# A helical minibinder against a Pseudomonas Knr4/Smi1-like protein

The binder covers a patch of β-strands and flanking loops on a Knr4/Smi1-like domain-containing protein from Pseudomonas, where hydrophobic side chains lie among acidic residues and histidines. All structures and binding effects here are computed predictions, with no experimental measurement behind them.

Target sequence, possibly one domain of the protein: MLPYLIESAPSLSAADINRFEQALDVGFPQAFRDFYLATNGGYIDDALNGNDLLLAGFVPIKHGRVPMEQAYRELVEDAPALAGKMPFAFDEGGNYFLLSLDGPDHGKIGLWIMDTEHYHEVAHDFSAFLDRLAG

Starting 70-residue binder: SLEEAIEEFERLLEAGDELSEEELKERAHGLVEYIMSIEVEDEEEEMEKIRLIQKVLAARRRFRERMRRR

The predicted pose of the binder on its target:
């Protein structure tokens, strides 16, 4: 189920997502691709907040002030151990939700708390993550 | 205990804008470290612990933003 988002970035083509995958030599889960094809980032409307994840928004691909490509590059520059974990969403405190894209954890979602440099698993895949958001 | 952490968070919220930026930083940091040290028995309690950390950091961000506008 798709969350209601405001201020979504311009729509993506499948080719846009393919280019991002190719540039990083990764494969996004199909549910993640479907989500971004339907809505490219955006913010949870304040009238609909109070979700179990305290999620504030989703990072857009290709577009926006800080697109996902840039957020990933900056994340890995600060914390090289997070290579292969994609920052696709953020909470009300500014912490990133990360999608694992390599190794045995592929598809798992975690919360990266930058201030303490701790990683916490929150969902076993993207569909489960969206289910928790809906609450 | 998570109960003690919740009580300390409530005290932080009550103090709010009356704290200096340094006091806010120290109390939020200390509270997050305390929460992280709490041993829990199951996944539900672990998620509650993580959510409390998120709430502390979200509150810190909101108070800090208000302080910097003054």
């Amino acid at each position: 189920m798709l969350p209601y988002l405001i201020e979504s970035a311009p729509s993506l083509s499948a080719a846009d997502i393919n280019r991002f995958e190719q540039a990083l030599d990764v494969g996004f889960p199909q549910a993640f691709r479907d989500f971004y094809l339907a809505t490219n980032g955006g913010y949870i409307d304040d009238a609909l907040n109070g979700n179990d994840l305290l999620l504030a928004g989703f990072v857009p691909i290709k577009h926006g002030r800080v697109p996902m490509e840039q957020a990933y590059r900056e994340l890995v520059e600060d914390a090289p151990a997070l290579a292969g974990k994609m920052p696709f969403a953020f909470d009300e405190g500014g912490n990133y939700f990360l999608l694992s894209l390599d190794g045995p954890d592929h598809g798992k979602i975690g919360l990266w708390i930058m201030d303490t440099e701790h990683y916490h698993e929150v969902a076993h895949d993207f569909s489960a993550f969206l289910d928790r958001l809906a609450g | 205990s998570l109960e003690e952490a919740i009580e300390e968070f409530e005290r932080l919220l009550e103090a709010g804008d009356e704290l200096s930026e340094e006091e806010l930083k120290e109390r939020a940091h200390g509270l997050v470290e305390y929460i992280m040290s709490i041993e829990v028995e199951d996944e539900e309690e672990e998620m509650e612990k993580i959510r409390l950390i998120q709430k502390v950091l979200a509150a810190r961000r909101r108070f800090r933003e208000r302080m910097r506008r003054r």

Helix 3 of the binder supplies most of the initial interface. Its Gln54 hydrogen-bonds to target Asp91 and the backbone of target Leu53, while resting against target Leu54 and Leu111. Binder Ile50 and Ile53 meet target His120 and Ile113, and binder Arg51 and Arg60 pair with target Asp52 and Asp115, respectively. From helix 2, Met36 reaches target Thr116 and His118.

## The helix faces over target Ile113 and Asp91

The first mutant, p.Val32Leu with p.Ile53Leu, is expected to be a stronger binder. Binder residue 53 still lies on target Ile113, Leu32 on helix 2 only grazes target Asp115 and Thr116, and binder Leu57 now settles against Asp115. The leucines may subtly improve the fit, though their effects cannot be separated. Both are carried forward in the best design so far.

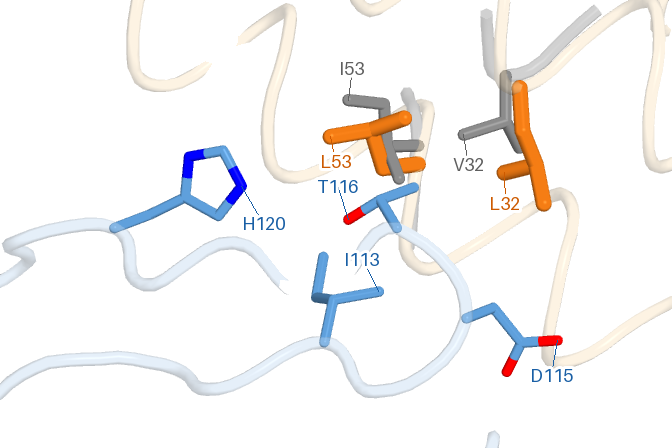
Substitutions p.Ile53Leu and p.Val32Leu, with old side chains gray, new ones orange, and target Ile113, Asp115, Thr116 and His120 blue. Dashes in these pictures mark polar contacts in a single prediction; the text counts only contacts that most of the models share.

For p.Gln54Met with p.Leu57Phe, the predicted effect is strongly negative, and the binder cannot be placed reliably. Methionine lacks the amide that bonds to target Asp91 and the Leu53 backbone, while phenylalanine adds bulk beside target Asp115. Either could be responsible.

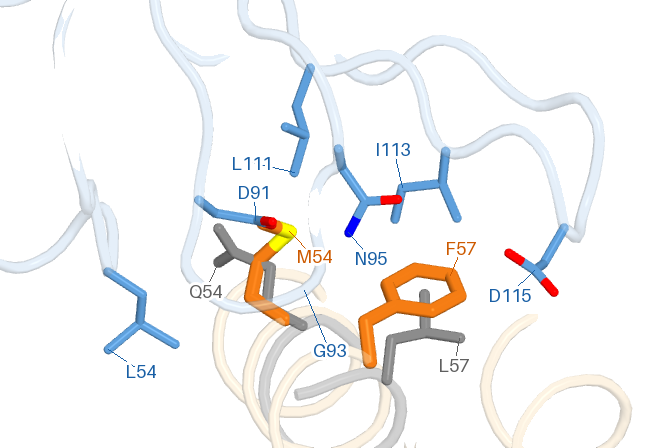
Substitutions p.Gln54Met and p.Leu57Phe, overlaid on the earlier pose near target Asp91 and Asp115.

Pairing p.Leu57Phe with p.Arg61Lys is expected to give a much weaker binder. The ring lies against target Ile113 as well as Asp115, so extra contact is no guarantee of improvement. Further along helix 3, lysine stays on target Gly93 but loses arginine's hydrogen bond to the target Glu92 backbone. Binder Met36 also leaves target His120.

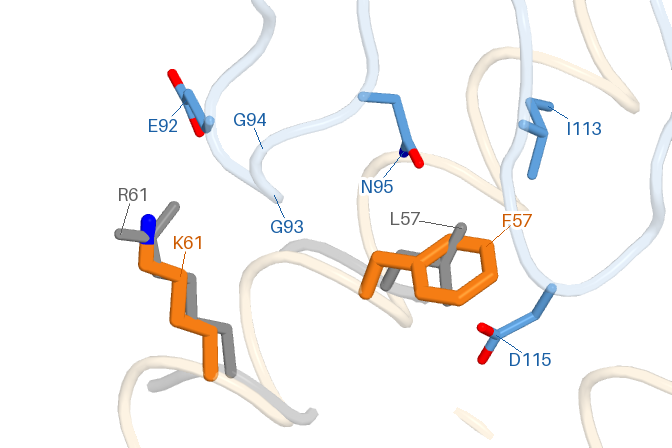
Substitutions p.Leu57Phe and p.Arg61Lys with target Glu92, Gly93, Ile113 and Asp115.

The combination of p.Gln54Trp and p.Leu57His has a large negative predicted effect. No dependable binding geometry emerges, so the cause must be inferred: two rigid rings may fit poorly where glutamine bonds to target Asp91 and leucine meets target Asp115.

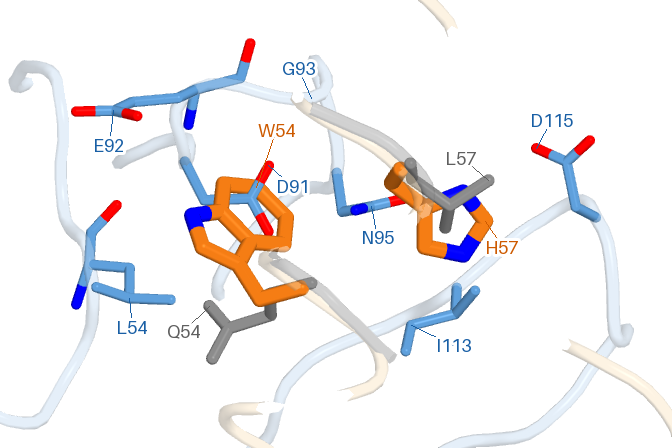
Substitutions p.Gln54Trp and p.Leu57His on the earlier pose, with target Leu54, Asp91 and Asp115.

With p.Gln54Leu and p.Arg62Asn, a much weaker binder is expected, and its position on the target is uncertain. Leucine is close to glutamine in size but cannot make its side-chain hydrogen bonds. Asparagine, meanwhile, cannot replace the salt bridge from binder Arg62 to target Glu92. Both losses plausibly matter on this acidic edge.

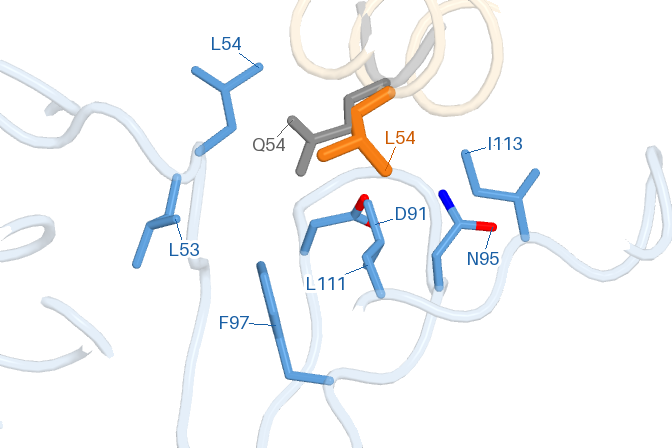
Substitution p.Gln54Leu superposed on the earlier pose, among target Leu53, Leu54, Asp91 and Leu111.

## Around target Asp115 and the adjoining strand

On helix 2, p.Leu32Val with p.Met36Val has a negative predicted effect. Methionine spans target Thr116, His118 and His120, whereas valine reaches only Thr116. Binder residue 32 also loses its faint contact with target Asp115. These short, branched side chains probably cover the gap less well.

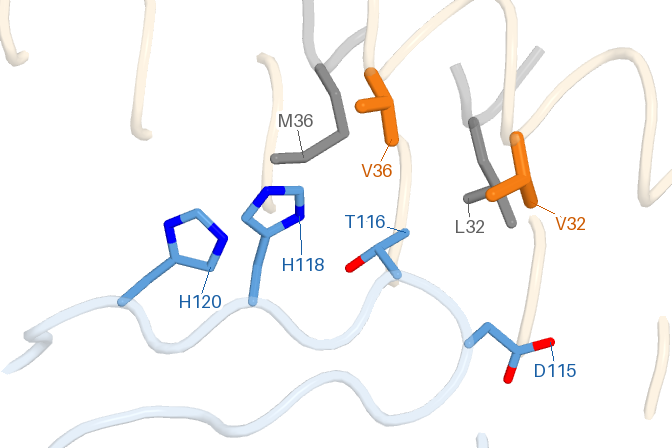
Substitutions p.Met36Val and p.Leu32Val opposite target Asp115, Thr116, His118 and His120.

The mutant carrying p.Leu57Asn and p.Arg60Lys is expected to be a weaker binder. Lysine preserves the salt bridge to target Asp115, but asparagine trades leucine's packing there for glancing contacts with target Gly93, Asn95 and Asp115. A polar group without a firm partner may be the cost.

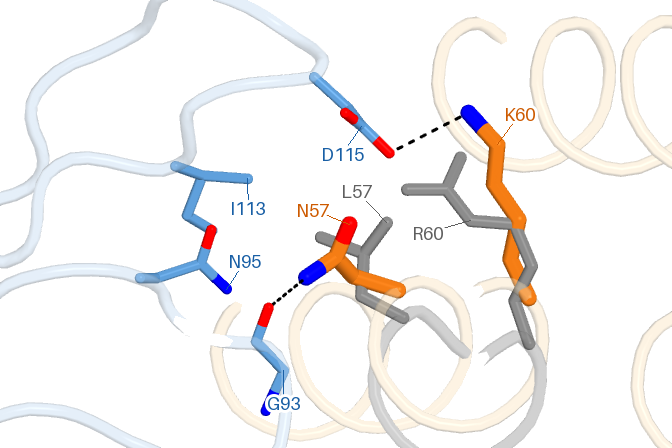
Substitutions p.Leu57Asn and p.Arg60Lys near target Gly93, Asn95 and Asp115.

For p.Glu46Arg with p.Leu57Ser, both on helix 3, the predicted effect is positive. Serine hydrogen-bonds to target Asp115, a natural partner for a hydroxyl. Where glutamate has no lasting contact, arginine bonds to the backbone of target Glu121, despite approaching the like charge of target Arg132. Binder Leu32 also closes onto target Asp115 and Thr116, and binder Arg51 bonds to the target Asp52 backbone. Either substitution could account for the gain, and both join the best design so far.

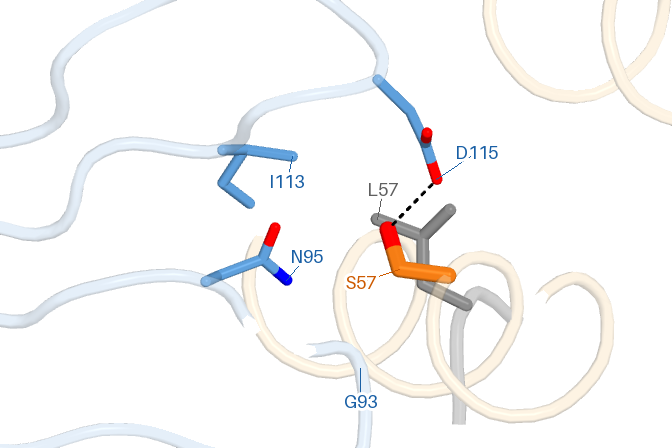
Substitution p.Leu57Ser with target Gly93, Asn95, Ile113 and Asp115.

The predicted effect of p.Met36Glu with p.Glu39Pro is roughly neutral. Binder Glu36 keeps methionine's packing on target Thr116 and His118 and adds hydrogen bonds to Thr116 and His120. Loop residue 39 of the binder has no stable contact in either form. Binder Ser57 and Arg61 lose their bonds to target Asp115 and Glu92, perhaps offsetting the gains. The pair is not retained.

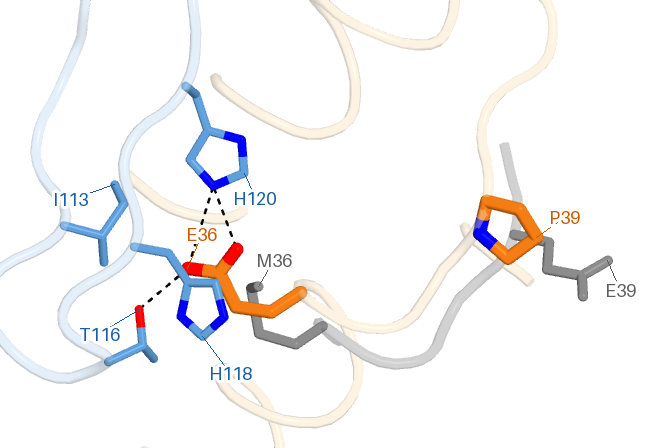
Substitutions p.Met36Glu and p.Glu39Pro with target Thr116, His118 and His120.

Together, p.Ile50Arg and p.Arg60Asp are expected to make a far weaker binder, with no trustworthy placement. The first puts a charge where isoleucine rests on target His120. The second turns the salt-bridge partner of target Asp115 into another acid, which may repel it.

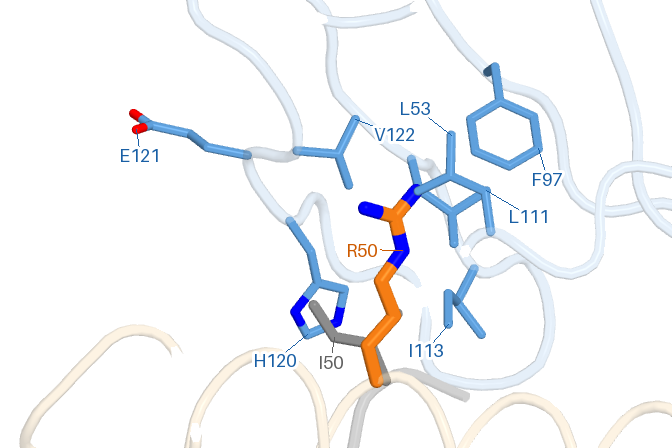
Substitution p.Ile50Arg laid over the earlier pose, near target Leu111, Ile113 and His120.

Introducing p.Leu32Tyr and p.Arg46Asn leaves predicted binding about the same. Tyrosine keeps leucine's contacts and adds a hydrogen bond to target Asp115, but binder Ser57 loses its own bond to that residue. Asparagine merely brushes target Glu121, whose backbone arginine engages. The changes appear to cancel, and neither is kept.

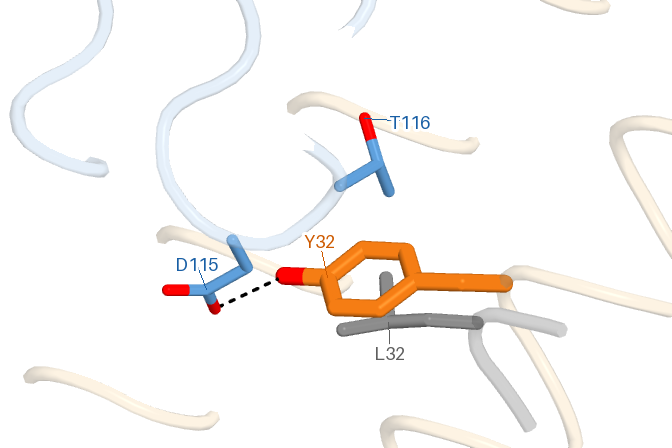
Substitution p.Leu32Tyr beside target Asp115 and Thr116.

## The patch around target Asp91

For p.Gln54Trp with p.Ala58Asn, the predicted effect is strongly negative. Tryptophan spreads across target Leu54, Leu55, Phe97 and Leu111, and both new side chains hydrogen-bond to target Asp91. However, glutamine's bond to the target Leu53 backbone disappears, as do alanine's contact with target Glu92 and binder Arg51's bond to the target Asp52 backbone. Added bulk may disturb the fit against these loops.

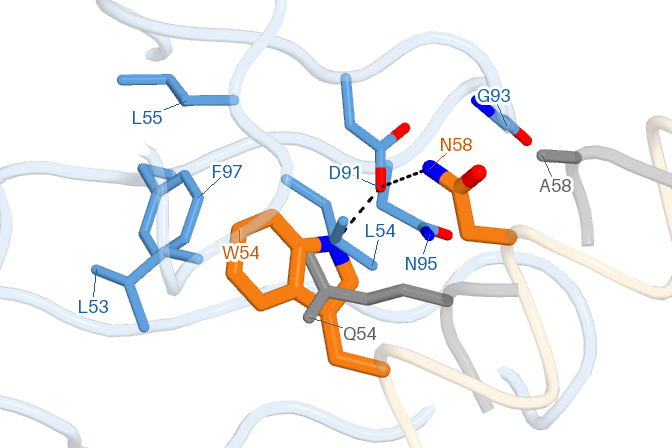
Substitutions p.Gln54Trp and p.Ala58Asn among target Leu53, Leu54, Leu55, Asp91 and Phe97.

## The rim from target Asp115 to Glu121

Combining p.Met36Glu with p.Arg60Gln is expected to yield a stronger binder. Glutamate again hydrogen-bonds to target Thr116 and His120, while glutamine gives up the salt bridge to target Asp115. Binder His29 now bonds to that aspartate as binder Ser57 lets go, and binder Glu33 replaces Leu32 against target Thr116. Since Glu36 is neutral alongside Pro39, the benefit cannot be assigned to it alone. This mutant becomes the best design so far.

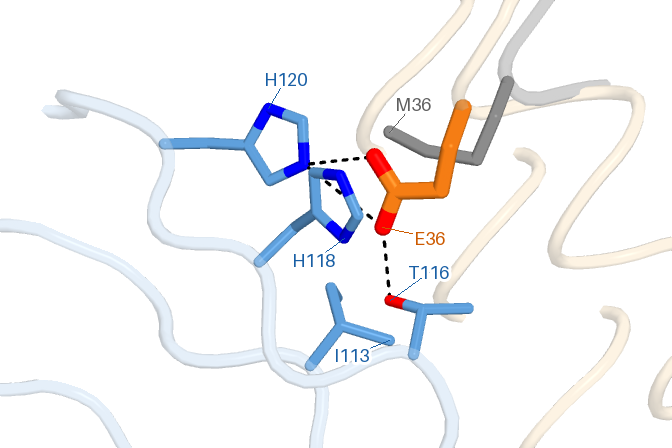
Substitution p.Met36Glu facing target Ile113, Thr116, His118 and His120.

A negative effect is predicted for p.Glu33Asn with p.Glu36Asp. Aspartate hydrogen-bonds to target His118 and His120 but no longer holds Thr116, and asparagine only skims that threonine where binder Glu33 packs against it. The longer side chains seem better able to keep helix 2 on this loop.

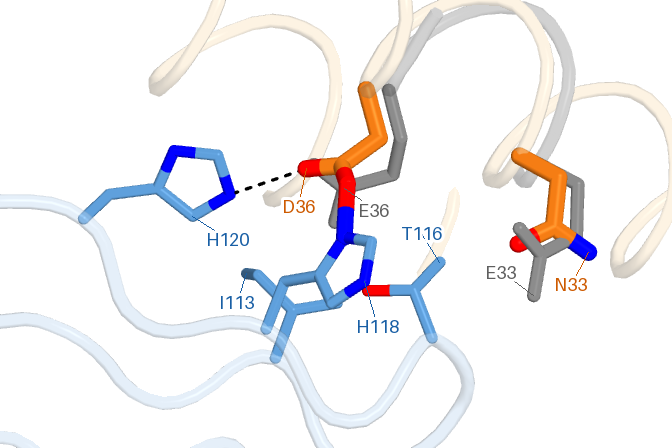
Substitutions p.Glu36Asp and p.Glu33Asn with target Thr116, His118 and His120.

The mutant with p.His29Glu and p.Arg46Asn is expected to be a weaker binder. Asparagine here maintains the bond to the target Glu121 backbone, but glutamate loses histidine's packing and hydrogen bond with target Asp115. Repulsion between the two acids is a reasonable, though unisolated, explanation.

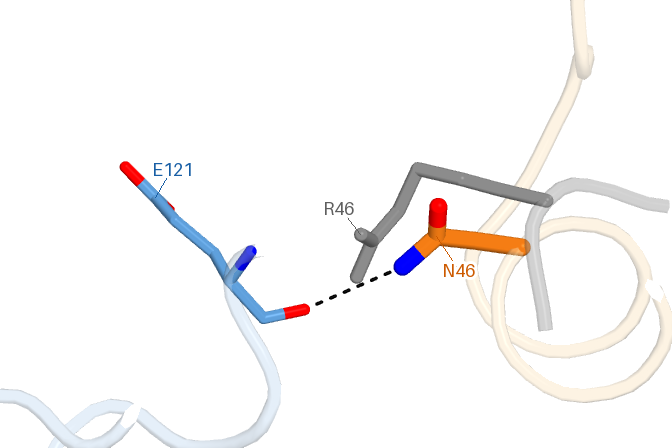
Substitution p.Arg46Asn next to target Glu121.

## Across the central strands

With p.Leu53Ile and p.Ser57Tyr in the binder, the predicted effect is sharply negative. Isoleucine keeps target Ile113 but loses His120. Serine, which by now sits on target Gly93 and bonds to Asn95, gives way to a ring that contacts target Ile113 and bonds to Asp115. Binder His29 and Leu32 both lose Asp115, suggesting that tyrosine crowds out helix 2.

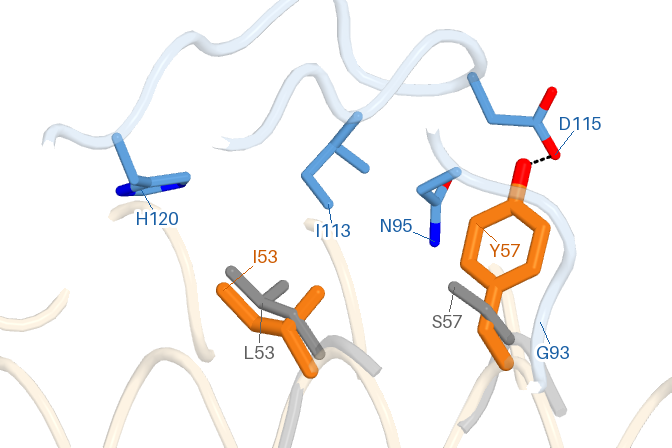
Substitutions p.Ser57Tyr and p.Leu53Ile near target Gly93, Asn95, Ile113, Asp115 and His120.

A much weaker binder is expected from p.Glu36Arg with p.Ala58Ser, and no convincing complex is obtained. Arginine cannot accept hydrogen bonds from target Thr116 and His120 as glutamate can, and serine adds polarity where alanine meets target Glu92. The charge reversal is the more obvious suspect, but there are no new contacts to confirm it.

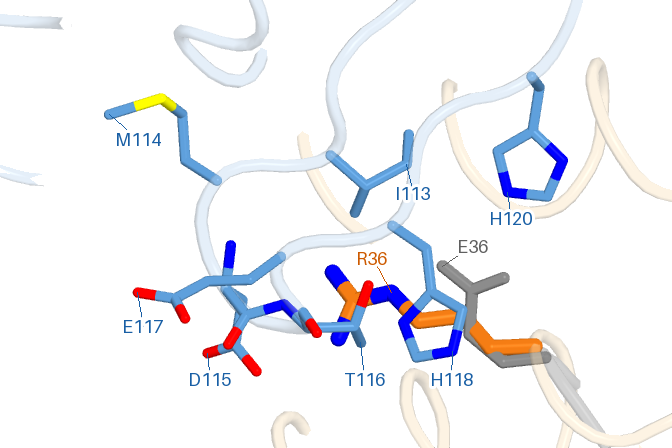
Substitution p.Glu36Arg mapped onto the earlier pose, with target Thr116, His118 and His120.

For p.Leu32Gln with p.Gln54Arg, the predicted effect is negative. Arginine preserves the bond to the target Leu53 backbone and forms a salt bridge with target Asp91, so its contacts do not explain the decline. The cause may lie on helix 2, where Gln32 makes only marginal contact in place of leucine's packing on target Asp115, and binder His29 shifts to that aspartate's backbone. Neither substitution is retained.

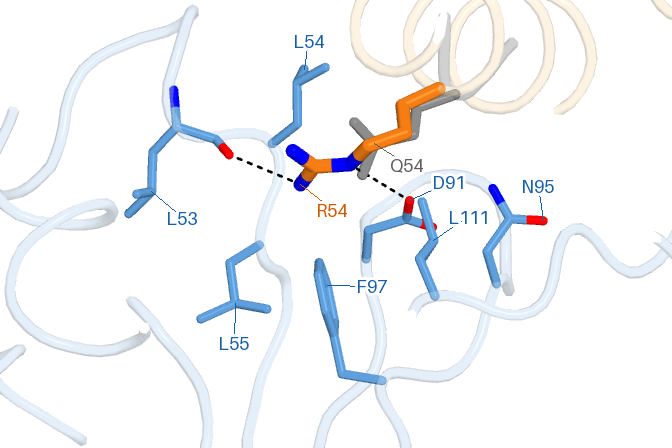
Substitution p.Gln54Arg among target Leu53, Leu54, Asp91, Phe97 and Leu111.

## The interface as a whole

The best design overall carries p.Val32Leu, p.Met36Glu, p.Glu46Arg, p.Ile53Leu, p.Leu57Ser and p.Arg60Gln. It is expected to be a much stronger binder than the starting design, and its interface is modelled with confidence.

Final sequence: SLEEAIEEFERLLEAGDELSEEELKERAHGLLEYIESIEVEDEEERMEKIRLLQKVSAAQRRFRERMRRR

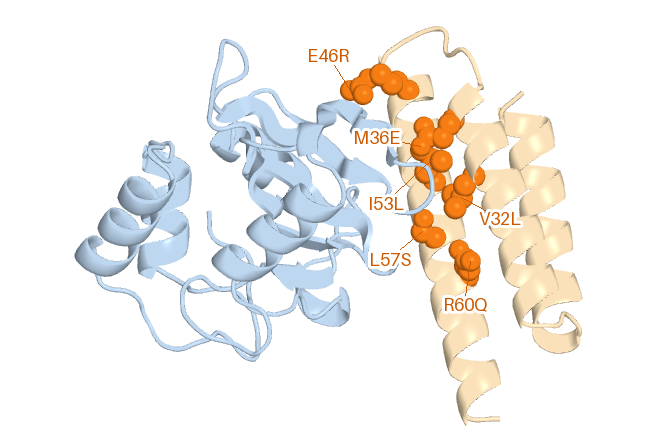
The final complex, with the target pale blue, the binder pale orange and side chains that differ from the start as orange spheres.

The predictions favor a helix 3 built around Gln54, whose amide links target Asp91 and the target Leu53 backbone. Every mutant replacing it fares worse, although each carries a second substitution. Nearby, aliphatic binder residues 50 and 53 cover target His120 and Ile113, small residues at 57 and 58 fit against target Gly93 and Glu92, and arginines at 46 and 61 reach the target backbone.

On helix 2, they favor histidine at 29 and leucine at 32 against target Asp115, with tyrosine apparently tolerated at 32. Glutamates at 33 and 36 reach target Thr116, and the latter also bonds to target His120. The salt bridge from binder position 60 appears dispensable. With the caution that all substitutions come in pairs, the predictions disfavor aromatic rings at binder position 57, short or positive side chains at 36, arginine at 50, and acids at 29 or 60 facing target Asp115.